# Editing an antibody Fv against an HTH domain protein

The target was an HTH domain-containing protein from Alloalcanivorax xenomutans, possibly just one domain of it.

Target sequence: MSWQTSDFYRILGLLRSARQPVPMRRLIEELGVTRNTITRDFEYLRDFFGAPIVYDRDRNGHYYDPEAFAAA

Starting antibody Fv: VH: QVQLVETGGGLVQPGGSLRLSCEASEIPLSKQVMTWVRQAPGKGLEWVSLISVNDEPLLSDSLKGRFTVSRDNSKNTMNLEMNSLRAGDTAVYYCARIDIELFLALDVWGQGTTVTVSS VL: AIQLTQSPSSLSASVGDRVTITCQATHDDHGGANWYQQKPGKAPKLLIYDTSKLHTGVPSRFSGSGFGTTFTFTISSLQPEDIATYFCHQFYGPELIFGPGTKVEIK

Predicted structure:
């Protein structure tokens, strides 16, 4: 299984600094990687590391919600 | 204040086995990413293993097959099972928390437990 | 795999001096660097995360910066309690990669 540390750091940075949910297109453009790579990194960040990355269906984008992280 | 305490270190012969435990206070270890990091005498820090929020273990490649890591929620501990020990495994073993909010930095460390492998 | 180097391996400075430690990665994976202080006989202590952010309770004389493969850790005015070994660290995939450390002593 292949890992890319740079995607994790940059994904976290983008989501935590954004005022609105970040669409996949912007993530692809900013990170310079494929949709499949970003999707895999979201799965690892959420399922392995417990990152509170949430999808907003109305805005078709992802955001970081620290309140969801504290639900445990 | 969150504290981690390692136990289980000691003197062991080559080929032997040892079980280390990391007990947390003030927080449940469940849903935490925890890691083992070791330091040989006079040397730097070396990653050993980690366990995910969902209890999925990962070991460094050189230690696969000899070490395993697990979590015991009833005792609030993370455990490191070490088998087929070698002289090169002599080190202080630390447990630590990987904090996603601090960009995967290790924000809480135990004080370490010493493992000595000698013939 | 990524390796980290640190320079210098050791240094000796006077109280009040500015101290700078450099961490160099062999590959640019676009990650940040974390910095830890380890005093003799003690566990490491997090000082700086994500290249330049001070961990809670860390004095402002400590700072970090960096871009690409080169990261710098600075003590603006060395104090006697800063005698320690300082390690840089990157998270590369599931692996935690540490620099070899820089030992800081007082003249």
């Amino acid at each position: 299984m292949s890992w890319q540390t740079s995607d994790f750091y940059r994904i976290l940075g983008l989501l935590r600094s954004a005022r609105q949910p970040v669409p996949m297109r912007r993530l692809i453009e900013e990170l310079g990687v494929t949709r499949n790579t970003i999707t895999r990194d979201f799965e690892y960040l959420r399922d392995f590391f417990g990152a509170p990355i949430v999808y907003d269906r109305d805005r078709n984008g992802h955001y970081y919600d620290p309140e969801a992280f504290a639900a445990a | 204040q969150v504290q981690l305490v390692e136990t289980g270190g000691g003197l062991v012969q080559p080929g032997g086995s040892l079980r280390l435990s990391c007990e947390a206070s003030e927080i449940p270890l469940s849903k935490q990413v925890m890691t083992w990091v070791r330091q040989a005498p006079g040397k730097g820090l070396e990653w050993v293993s980690l366990i995910s929020v969902n209890d999925e273990p990962l070991l460094s490649d050189s230690l696969k097959g000899r070490f395993t890591v697990s979590r015991d929620n009833s005792k609030n501990t993370m455990n490191l099972e070490m088998n087929s020990l070698r002289a090169g495994d002599t080190a202080v073993y630390y447990c630590a928390r990987i904090d996603i909010e601090l960009f995967l930095a290790l924000d809480v460390w135990g004080q370490g437990t010493t493992v000595t492998v000698s013939s | 795999a990524i390796q980290l180097t640190q320079s210098p391996s050791s240094l000796s400075a006077s109280v009040g001096d500015r101290v700078t430690i450099t961490c160099q990665a062999t590959h640019d994976d676009h990650g940040g660097a974390n910095w830890y202080q380890q005093k003799p006989g003690k566990a490491p202590k997090l000082l700086i995360y994500d290249t330049s952010k001070l961990h809670t309770g860390v004095p402002s004389r400590f700072s970090g910066s960096g871009f690409g493969t080169t990261f710098t850790f600075t003590i603006s005015s060395l104090q006697p309690e800063d005698i320690a070994t300082y390690f840089c660290h990157q998270f590369y995939g599931p692996e935690l990669i540490f620099g070899p450390g820089t030992k800081v002593e007082i003249k």

Every structure and binding outcome described here was computed, not measured. Heavy and light chain residues carry the prefixes H: and L:, while target residues have none. Numbering is sequential along each chain.

## The site

The starting model placed the antibody against a largely helical surface. H:Val33, H:Leu50, H:Ser52, H:Val53 and H:Leu58 gathered around the target's Phe48 and Phe49. In CDR-H3, H:Ile100 and H:Phe103 covered Leu12, H:Leu104 met Phe8 and Phe49, and H:Glu101 bonded to Arg16 and Tyr64. L:Phe91 lay against Phe8, Tyr9 and Phe49.

A script made each candidate from the parent sequence, meaning the best design up to that point.

## H:Val33Thr, H:Val53Phe, L:Asp29Gly and L:Tyr92Arg

The first candidate put threonine in place of H:Val33, phenylalanine in place of H:Val53, glycine in place of L:Asp29 and arginine in place of L:Tyr92. Predicted binding was essentially unchanged, and the edits were dropped.

H:Thr33 added a hydrogen bond to the Phe48 backbone, while L:Gly29 lost one to Ser6. The larger H:Phe53 touched the same residues as valine had, suggesting that its bulk offered little.

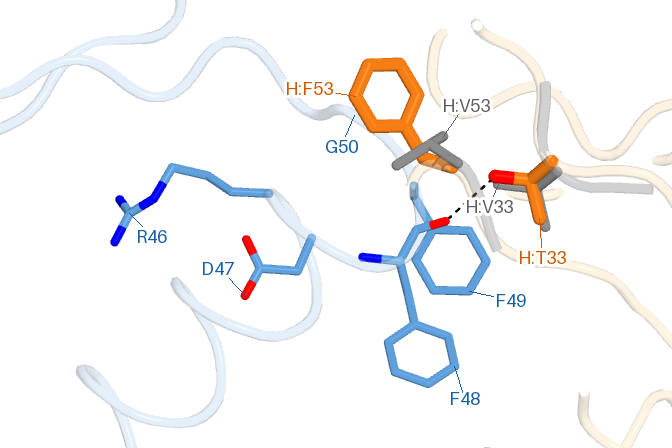
H:Val53Phe and H:Val33Thr near Phe48 and Phe49, with old side chains in gray, new ones in orange and target residues in blue. Dashes in these pictures mark polar contacts in a single prediction; the text follows the consensus of the predictions, so the two can differ.

## H:Leu50Ile, H:Ile100Val and H:Phe103Asp

With isoleucine in place of H:Leu50, valine in place of H:Ile100 and aspartate in place of H:Phe103, predicted binding was reduced. The parent sequence stood.

H:Ile50 still met Phe48, and H:Asp103 formed a salt bridge with Arg16, but both edited CDR-H3 residues let go of Leu12. The new charge pair may not have repaid that lost hydrophobic cover.

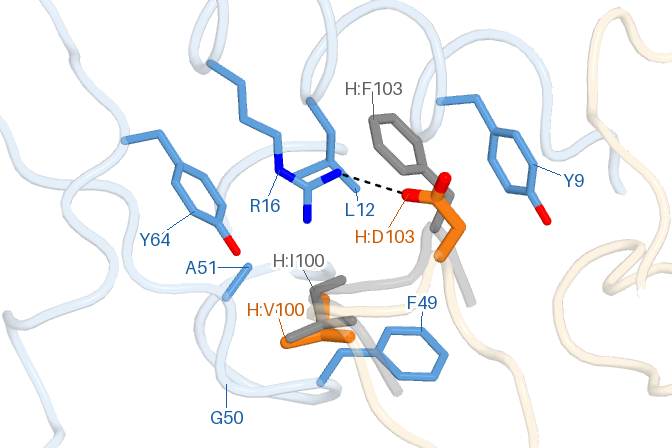
H:Ile100Val and H:Phe103Asp beside Leu12, Arg16 and Ala51.

## H:Glu101Ile, H:Phe103Ile, L:Phe91Leu and L:Gly93Thr

Isoleucine in place of both H:Glu101 and H:Phe103, leucine in place of L:Phe91 and threonine in place of L:Gly93 were together expected to reduce affinity. None was kept.

H:Ile101 traded the Arg16 salt bridge and Tyr64 hydrogen bond for nonpolar contact with Pro66 and Phe69. L:Leu91 no longer reached Phe8 or Phe49, and the light chain's backbone bonds to Tyr9 and Thr5 disappeared. Any of these losses could have contributed.

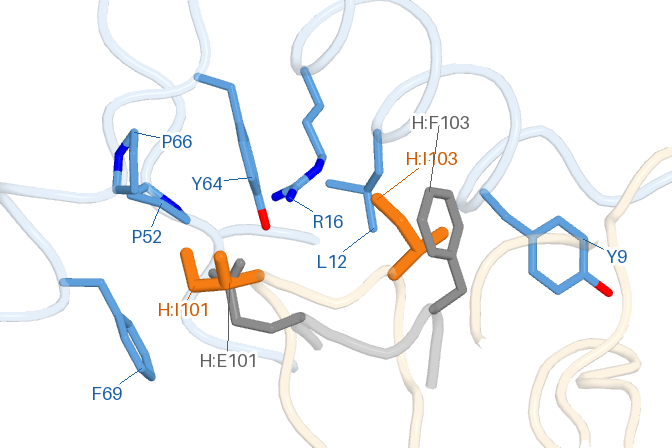
H:Glu101Ile and H:Phe103Ile with Leu12, Arg16, Tyr64 and Phe69.

## L:His30Gly, L:Tyr92His and L:Pro94Gly

Glycine in place of both L:His30 and L:Pro94, plus histidine in place of L:Tyr92, left predicted binding about the same. The candidate was set aside.

L:His30 had rested on Arg10, which glycine only grazed. The other positions made little contact before or after, consistent with a peripheral role.

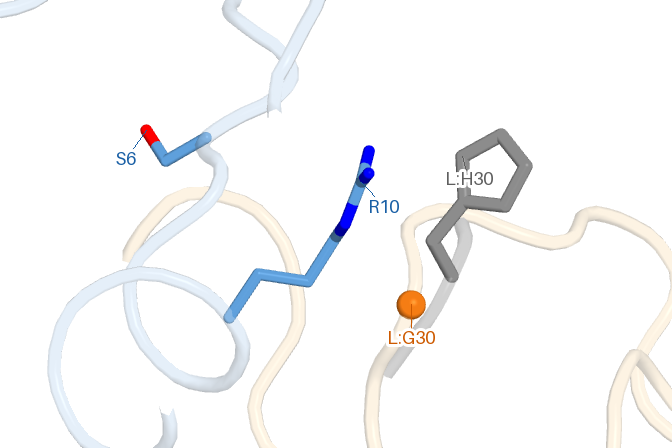
L:His30Gly near Ser6 and Arg10.

## H:Glu101Asp and L:Asp29Thr

Aspartate in place of H:Glu101 and threonine in place of L:Asp29 were expected to enhance affinity. This candidate became the parent sequence.

The shorter H:Asp101 kept the backbone hydrogen bond to Arg16 and the bond to Tyr64, but lacked the salt bridge in this model. L:Thr29 lost the hydrogen bond to Ser6. These contacts did not explain the gain.

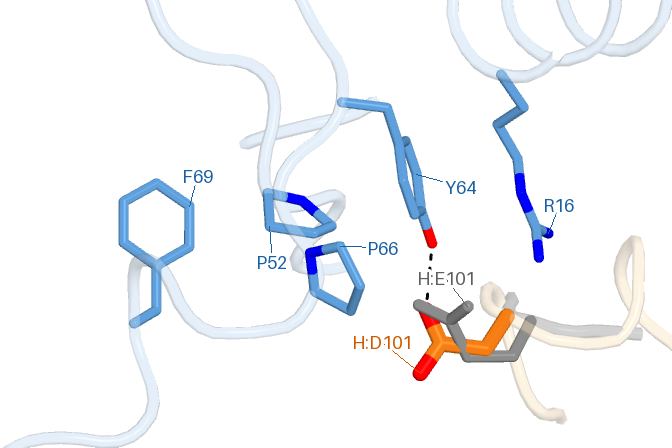
H:Glu101Asp alongside Arg16 and Tyr64.

## H:Phe103Asn, H:Leu104Arg and L:Gly31Leu

Next came asparagine in place of H:Phe103, arginine in place of H:Leu104 and leucine in place of L:Gly31. Predicted binding was sharply reduced, and the edits were discarded.

The antibody could not be placed reliably, so its new contacts were unknown. Previously, H:Phe103 had covered Tyr9, Leu12, Gly13 and Arg16, and H:Leu104 had touched Phe49. Polar and charged replacements plausibly suited that largely hydrophobic patch poorly.

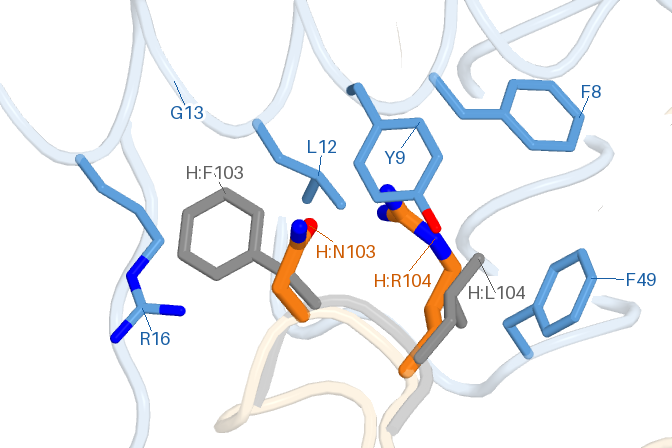
H:Phe103Asn and H:Leu104Arg overlaid on the parent's pose, near Tyr9, Leu12 and Phe49.

## H:Pro28Thr and H:Ile100Val

Threonine in place of H:Pro28 and valine in place of H:Ile100 made no clear difference to predicted binding, so the parent sequence stayed.

H:Thr28, like proline, had no stable target contact. H:Val100 retained Leu12 and Ala51, suggesting that a smaller branched side chain sufficed, although L:Gly93 lost its bond to Thr5.

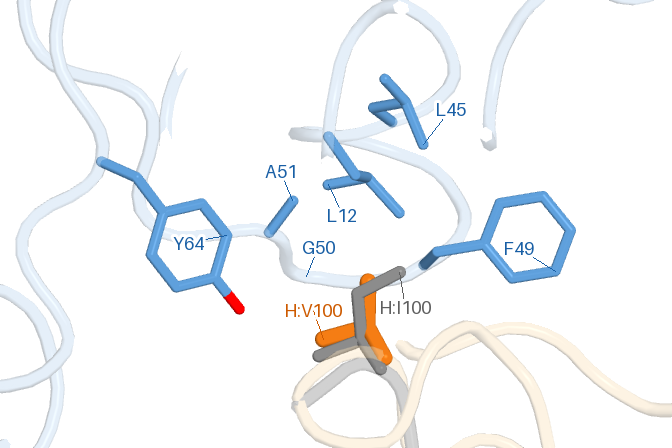
H:Ile100Val next to Leu12, Phe49 and Ala51.

## H:Gln32His, H:Ser52Ala, L:His30Gly and L:Leu96Asp

This candidate carried histidine in place of H:Gln32, alanine in place of H:Ser52, glycine in place of L:His30 and aspartate in place of L:Leu96. Predicted binding was improved, and all four edits entered the parent sequence.

H:Ala52 stayed against Phe48, which H:Val33 now touched too, and H:Asn54 paired backbone to backbone with Asp47. L:Gly30 only brushed the target, while H:His32 and L:Asp96 made no lasting contact. Removing a hydroxyl beside Phe48 may have helped, but that edit was not tested alone.

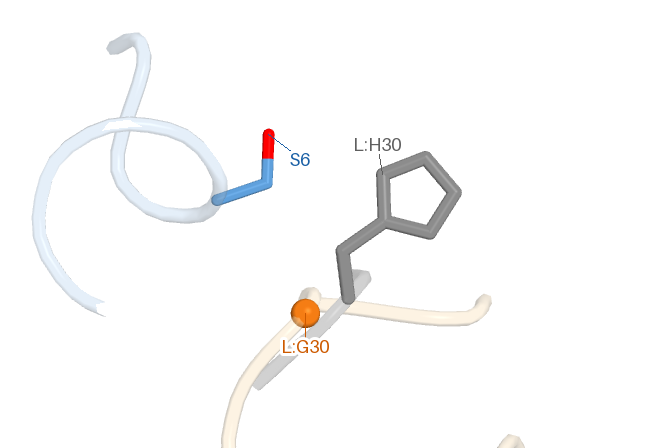
L:His30Gly beside Ser6.

## H:Leu58Ser, L:Thr29Asp, L:Tyr92His and L:Gly93Phe

Serine in place of H:Leu58, aspartate in place of L:Thr29, histidine in place of L:Tyr92 and phenylalanine in place of L:Gly93 were expected to reduce affinity and were not adopted.

H:Ser58 gave up leucine's contacts with Trp3 and Phe48. L:Phe93 reached both residues and Tyr44, but lost the backbone bond to Thr5, which L:His92 scarcely touched. The added ring apparently did not offset the losses.

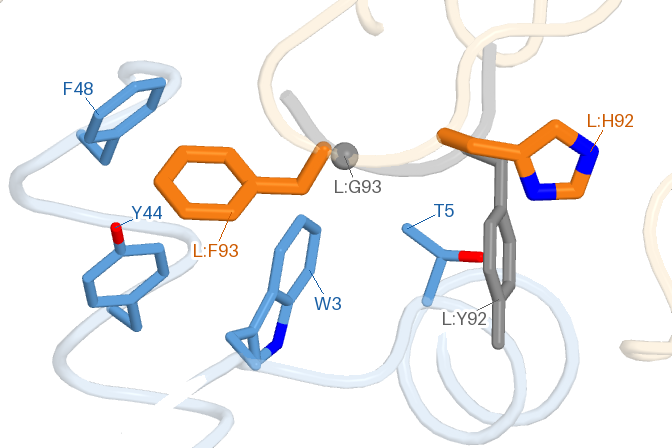
L:Gly93Phe and L:Tyr92His among Trp3, Thr5, Tyr44 and Phe48.

## H:Leu58Gly and H:Phe103Asn

With glycine in place of H:Leu58 and asparagine in place of H:Phe103, predicted binding was reduced, leaving the parent sequence as it was.

H:Gly58 lost Trp3 and Phe48, while H:Asn103 touched Tyr9 instead of Leu12 and Arg16. H:Asp101 gained an Arg16 salt bridge, but removing two hydrophobic side chains probably outweighed it.

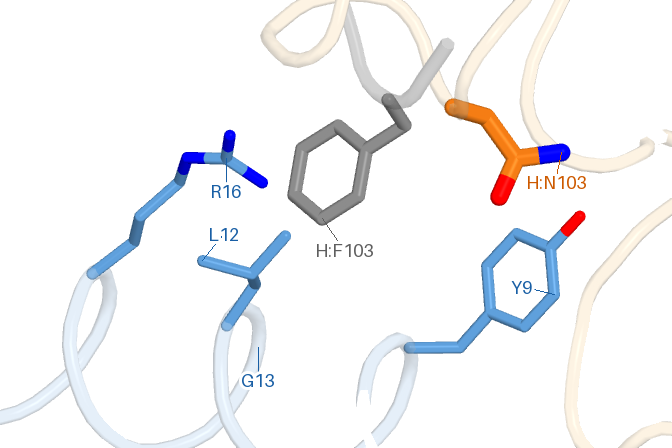
H:Phe103Asn with Tyr9, Leu12, Gly13 and Arg16.

## H:Leu50Arg and H:Asp101Ser

Arginine in place of H:Leu50 and serine in place of H:Asp101 were expected to reduce affinity greatly. Neither was retained.

H:Arg50 still touched Phe48 but brought a charge into a hydrophobic cluster. H:Ser101 kept the backbone bond to Arg16 and lost the bond to Tyr64. Elsewhere, L:Phe91 lost its bond to Tyr9. Either edit could have been responsible.

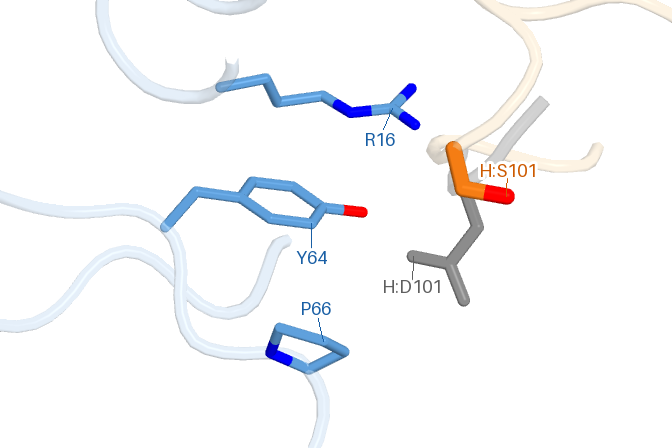
H:Asp101Ser near Arg16, Tyr64 and Pro66.

## H:Ala52Ser, H:Leu104Phe, L:Gly31Val and L:Pro94Thr

Here the edits were serine in place of H:Ala52, phenylalanine in place of H:Leu104, valine in place of L:Gly31 and threonine in place of L:Pro94. Predicted binding held roughly level, and the parent sequence remained.

H:Phe104 added Phe8 and Leu12 to leucine's contacts, and L:Val31 met Thr5, Ser6 and Tyr9. However, H:Leu58 and L:Thr94 lost Trp3, and H:Asn54 lost its backbone pairing with Asp47. Gains and losses may have cancelled.

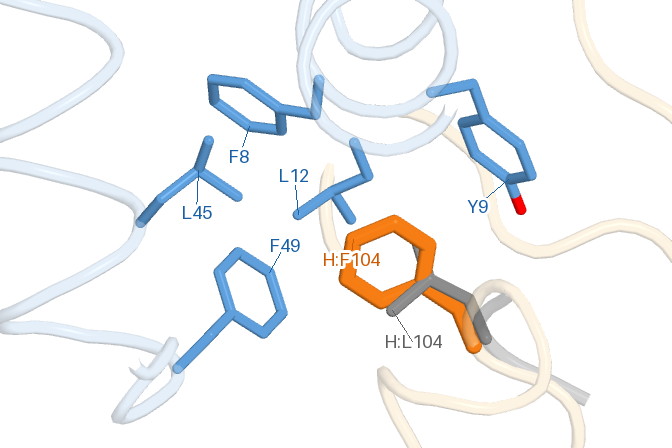
H:Leu104Phe among Phe8, Tyr9, Leu12 and Phe49.

## H:Asn54Tyr, H:Leu104Ile, L:Thr29Met and L:Phe91Met

Tyrosine in place of H:Asn54, isoleucine in place of H:Leu104 and methionine in place of both L:Thr29 and L:Phe91 severely reduced predicted binding. The candidate was rejected.

No dependable model of the complex emerged, leaving the cause open. In the parent sequence, H:Leu104 and L:Phe91 had both engaged Tyr9 and Phe49, so reshaping them together may have disturbed that region.

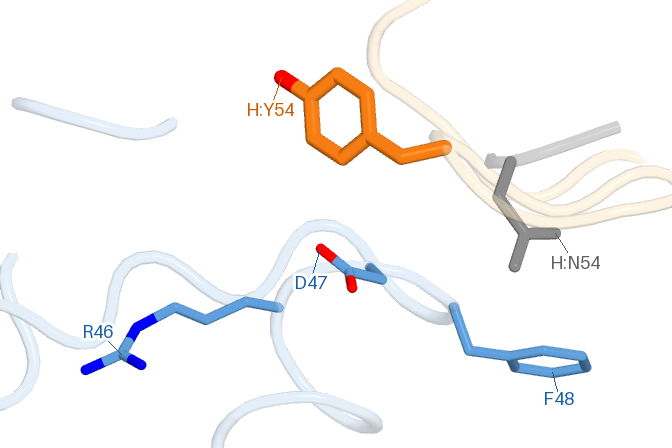
H:Asn54Tyr beside Arg46, Asp47 and Phe48.

## H:Asn54His, H:Asp101Ile, L:Thr29Gln and L:Tyr92Asn

This candidate put histidine in place of H:Asn54, isoleucine in place of H:Asp101, glutamine in place of L:Thr29 and asparagine in place of L:Tyr92. Expected affinity fell steeply, and nothing was carried forward.

H:Ile101 touched Tyr64 and Phe69, but its side chain could neither hydrogen-bond to Tyr64 nor complement the charge of Arg16. That was one likely cost. H:His54 also bonded differently to Asp47, and L:Asn92 hardly reached Thr5.

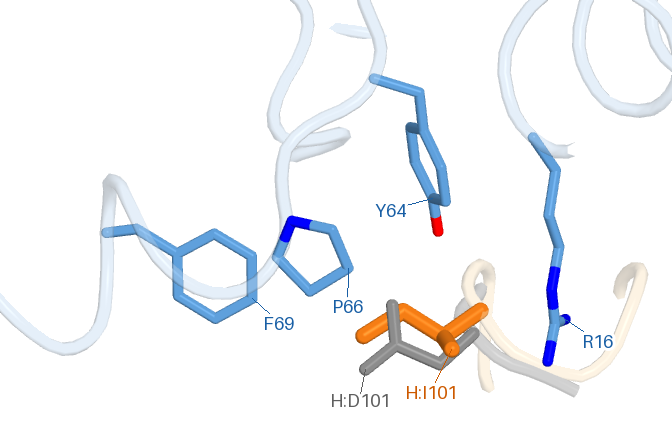
H:Asp101Ile with Arg16, Tyr64 and Phe69.

## H:Asp99Ser, H:Ile100Val and H:Leu104Phe

With serine in place of H:Asp99, valine in place of H:Ile100 and phenylalanine in place of H:Leu104, predicted binding was improved. This became the parent sequence.

H:Phe104 spanned Phe8, Tyr9, Leu12 and Phe49, where leucine had reached only Tyr9 and Phe49. H:Val100 kept Leu12 and Ala51 but released Phe49, and H:Ser99 made no consistent contact. Fuller aromatic packing was a plausible benefit, yet H:Phe104 and H:Val100 had each appeared in a neutral candidate, so the credit belonged to the combination.

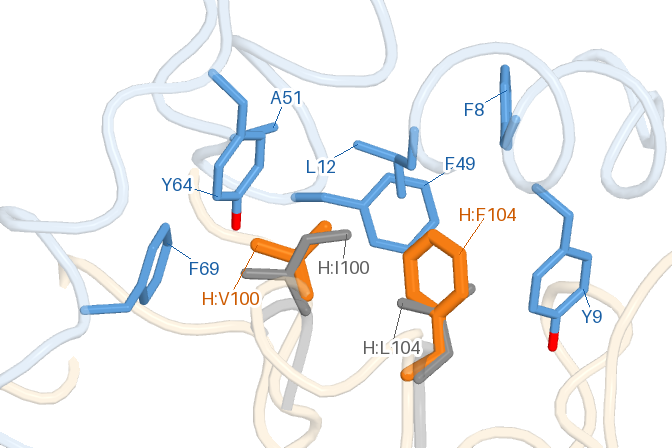
H:Ile100Val and H:Leu104Phe near Phe8, Tyr9, Leu12 and Phe49.

## H:Asp101Glu and L:Phe91Asn

Glutamate in place of H:Asp101 and asparagine in place of L:Phe91 were expected to reduce affinity by a wide margin. Both were dropped.

H:Glu101 kept only the backbone bond to Arg16, losing the salt bridge and Tyr64 bond that aspartate made in this parent sequence. L:Asn91 hydrogen-bonded to Tyr9 but no longer covered Phe49. Glutamate had made those polar contacts in the starting design, hinting that the missing ring mattered, though the edits were not separated.

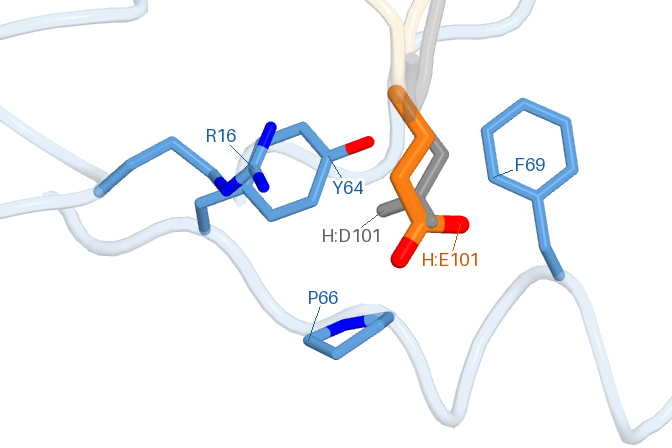
H:Asp101Glu beside Arg16, Tyr64 and Phe69.

## The final design

The best design was the candidate that introduced H:Ser99, H:Val100 and H:Phe104 together.

Final sequence: VH: QVQLVETGGGLVQPGGSLRLSCEASEIPLSKHVMTWVRQAPGKGLEWVSLIAVNDEPLLSDSLKGRFTVSRDNSKNTMNLEMNSLRAGDTAVYYCARISVDLFFALDVWGQGTTVTVSS VL: AIQLTQSPSSLSASVGDRVTITCQATHDTGGGANWYQQKPGKAPKLLIYDTSKLHTGVPSRFSGSGFGTTFTFTISSLQPEDIATYFCHQFYGPEDIFGPGTKVEIK

It also inherited H:Asp101 and L:Thr29, followed by H:His32, H:Ala52, L:Gly30 and L:Asp96. Predicted binding was greatly improved over the start, and the interface was modelled with confidence.

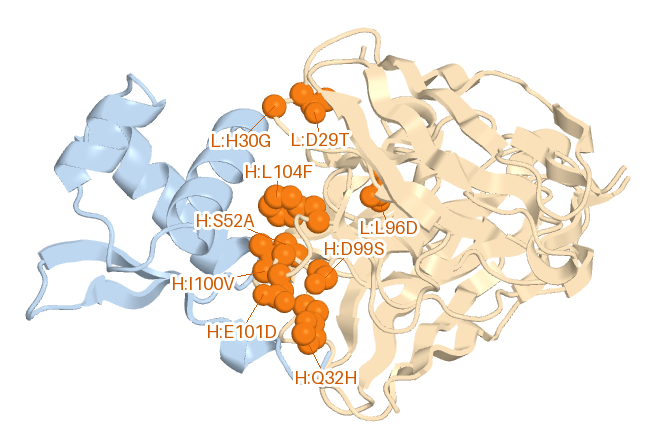
The final complex, with the target pale blue, the binder pale orange and side chains that differ from the start as orange spheres.

## What this target wants

Because edits always came in groups, these preferences are inferences. The predictions favored hydrophobic cover over Phe8, Tyr9, Leu12 and Phe49, supplied by aromatic rings at H:103, H:104 and L:91 and by valine or isoleucine at H:100. Around Phe48 they favored leucines at H:50 and H:58, a small residue at H:52, and backbone hydrogen bonds from H:53 and H:54 to Phe48 and Asp47. Beside Arg16 and Tyr64, they favored an acid at H:101, preferably aspartate.

The changes to avoid were those that accompanied weaker predicted binding: charge at H:50, H:103 or H:104, a truncated side chain at H:58, loss of the acid at H:101, and loss of the ring at H:103 or L:91.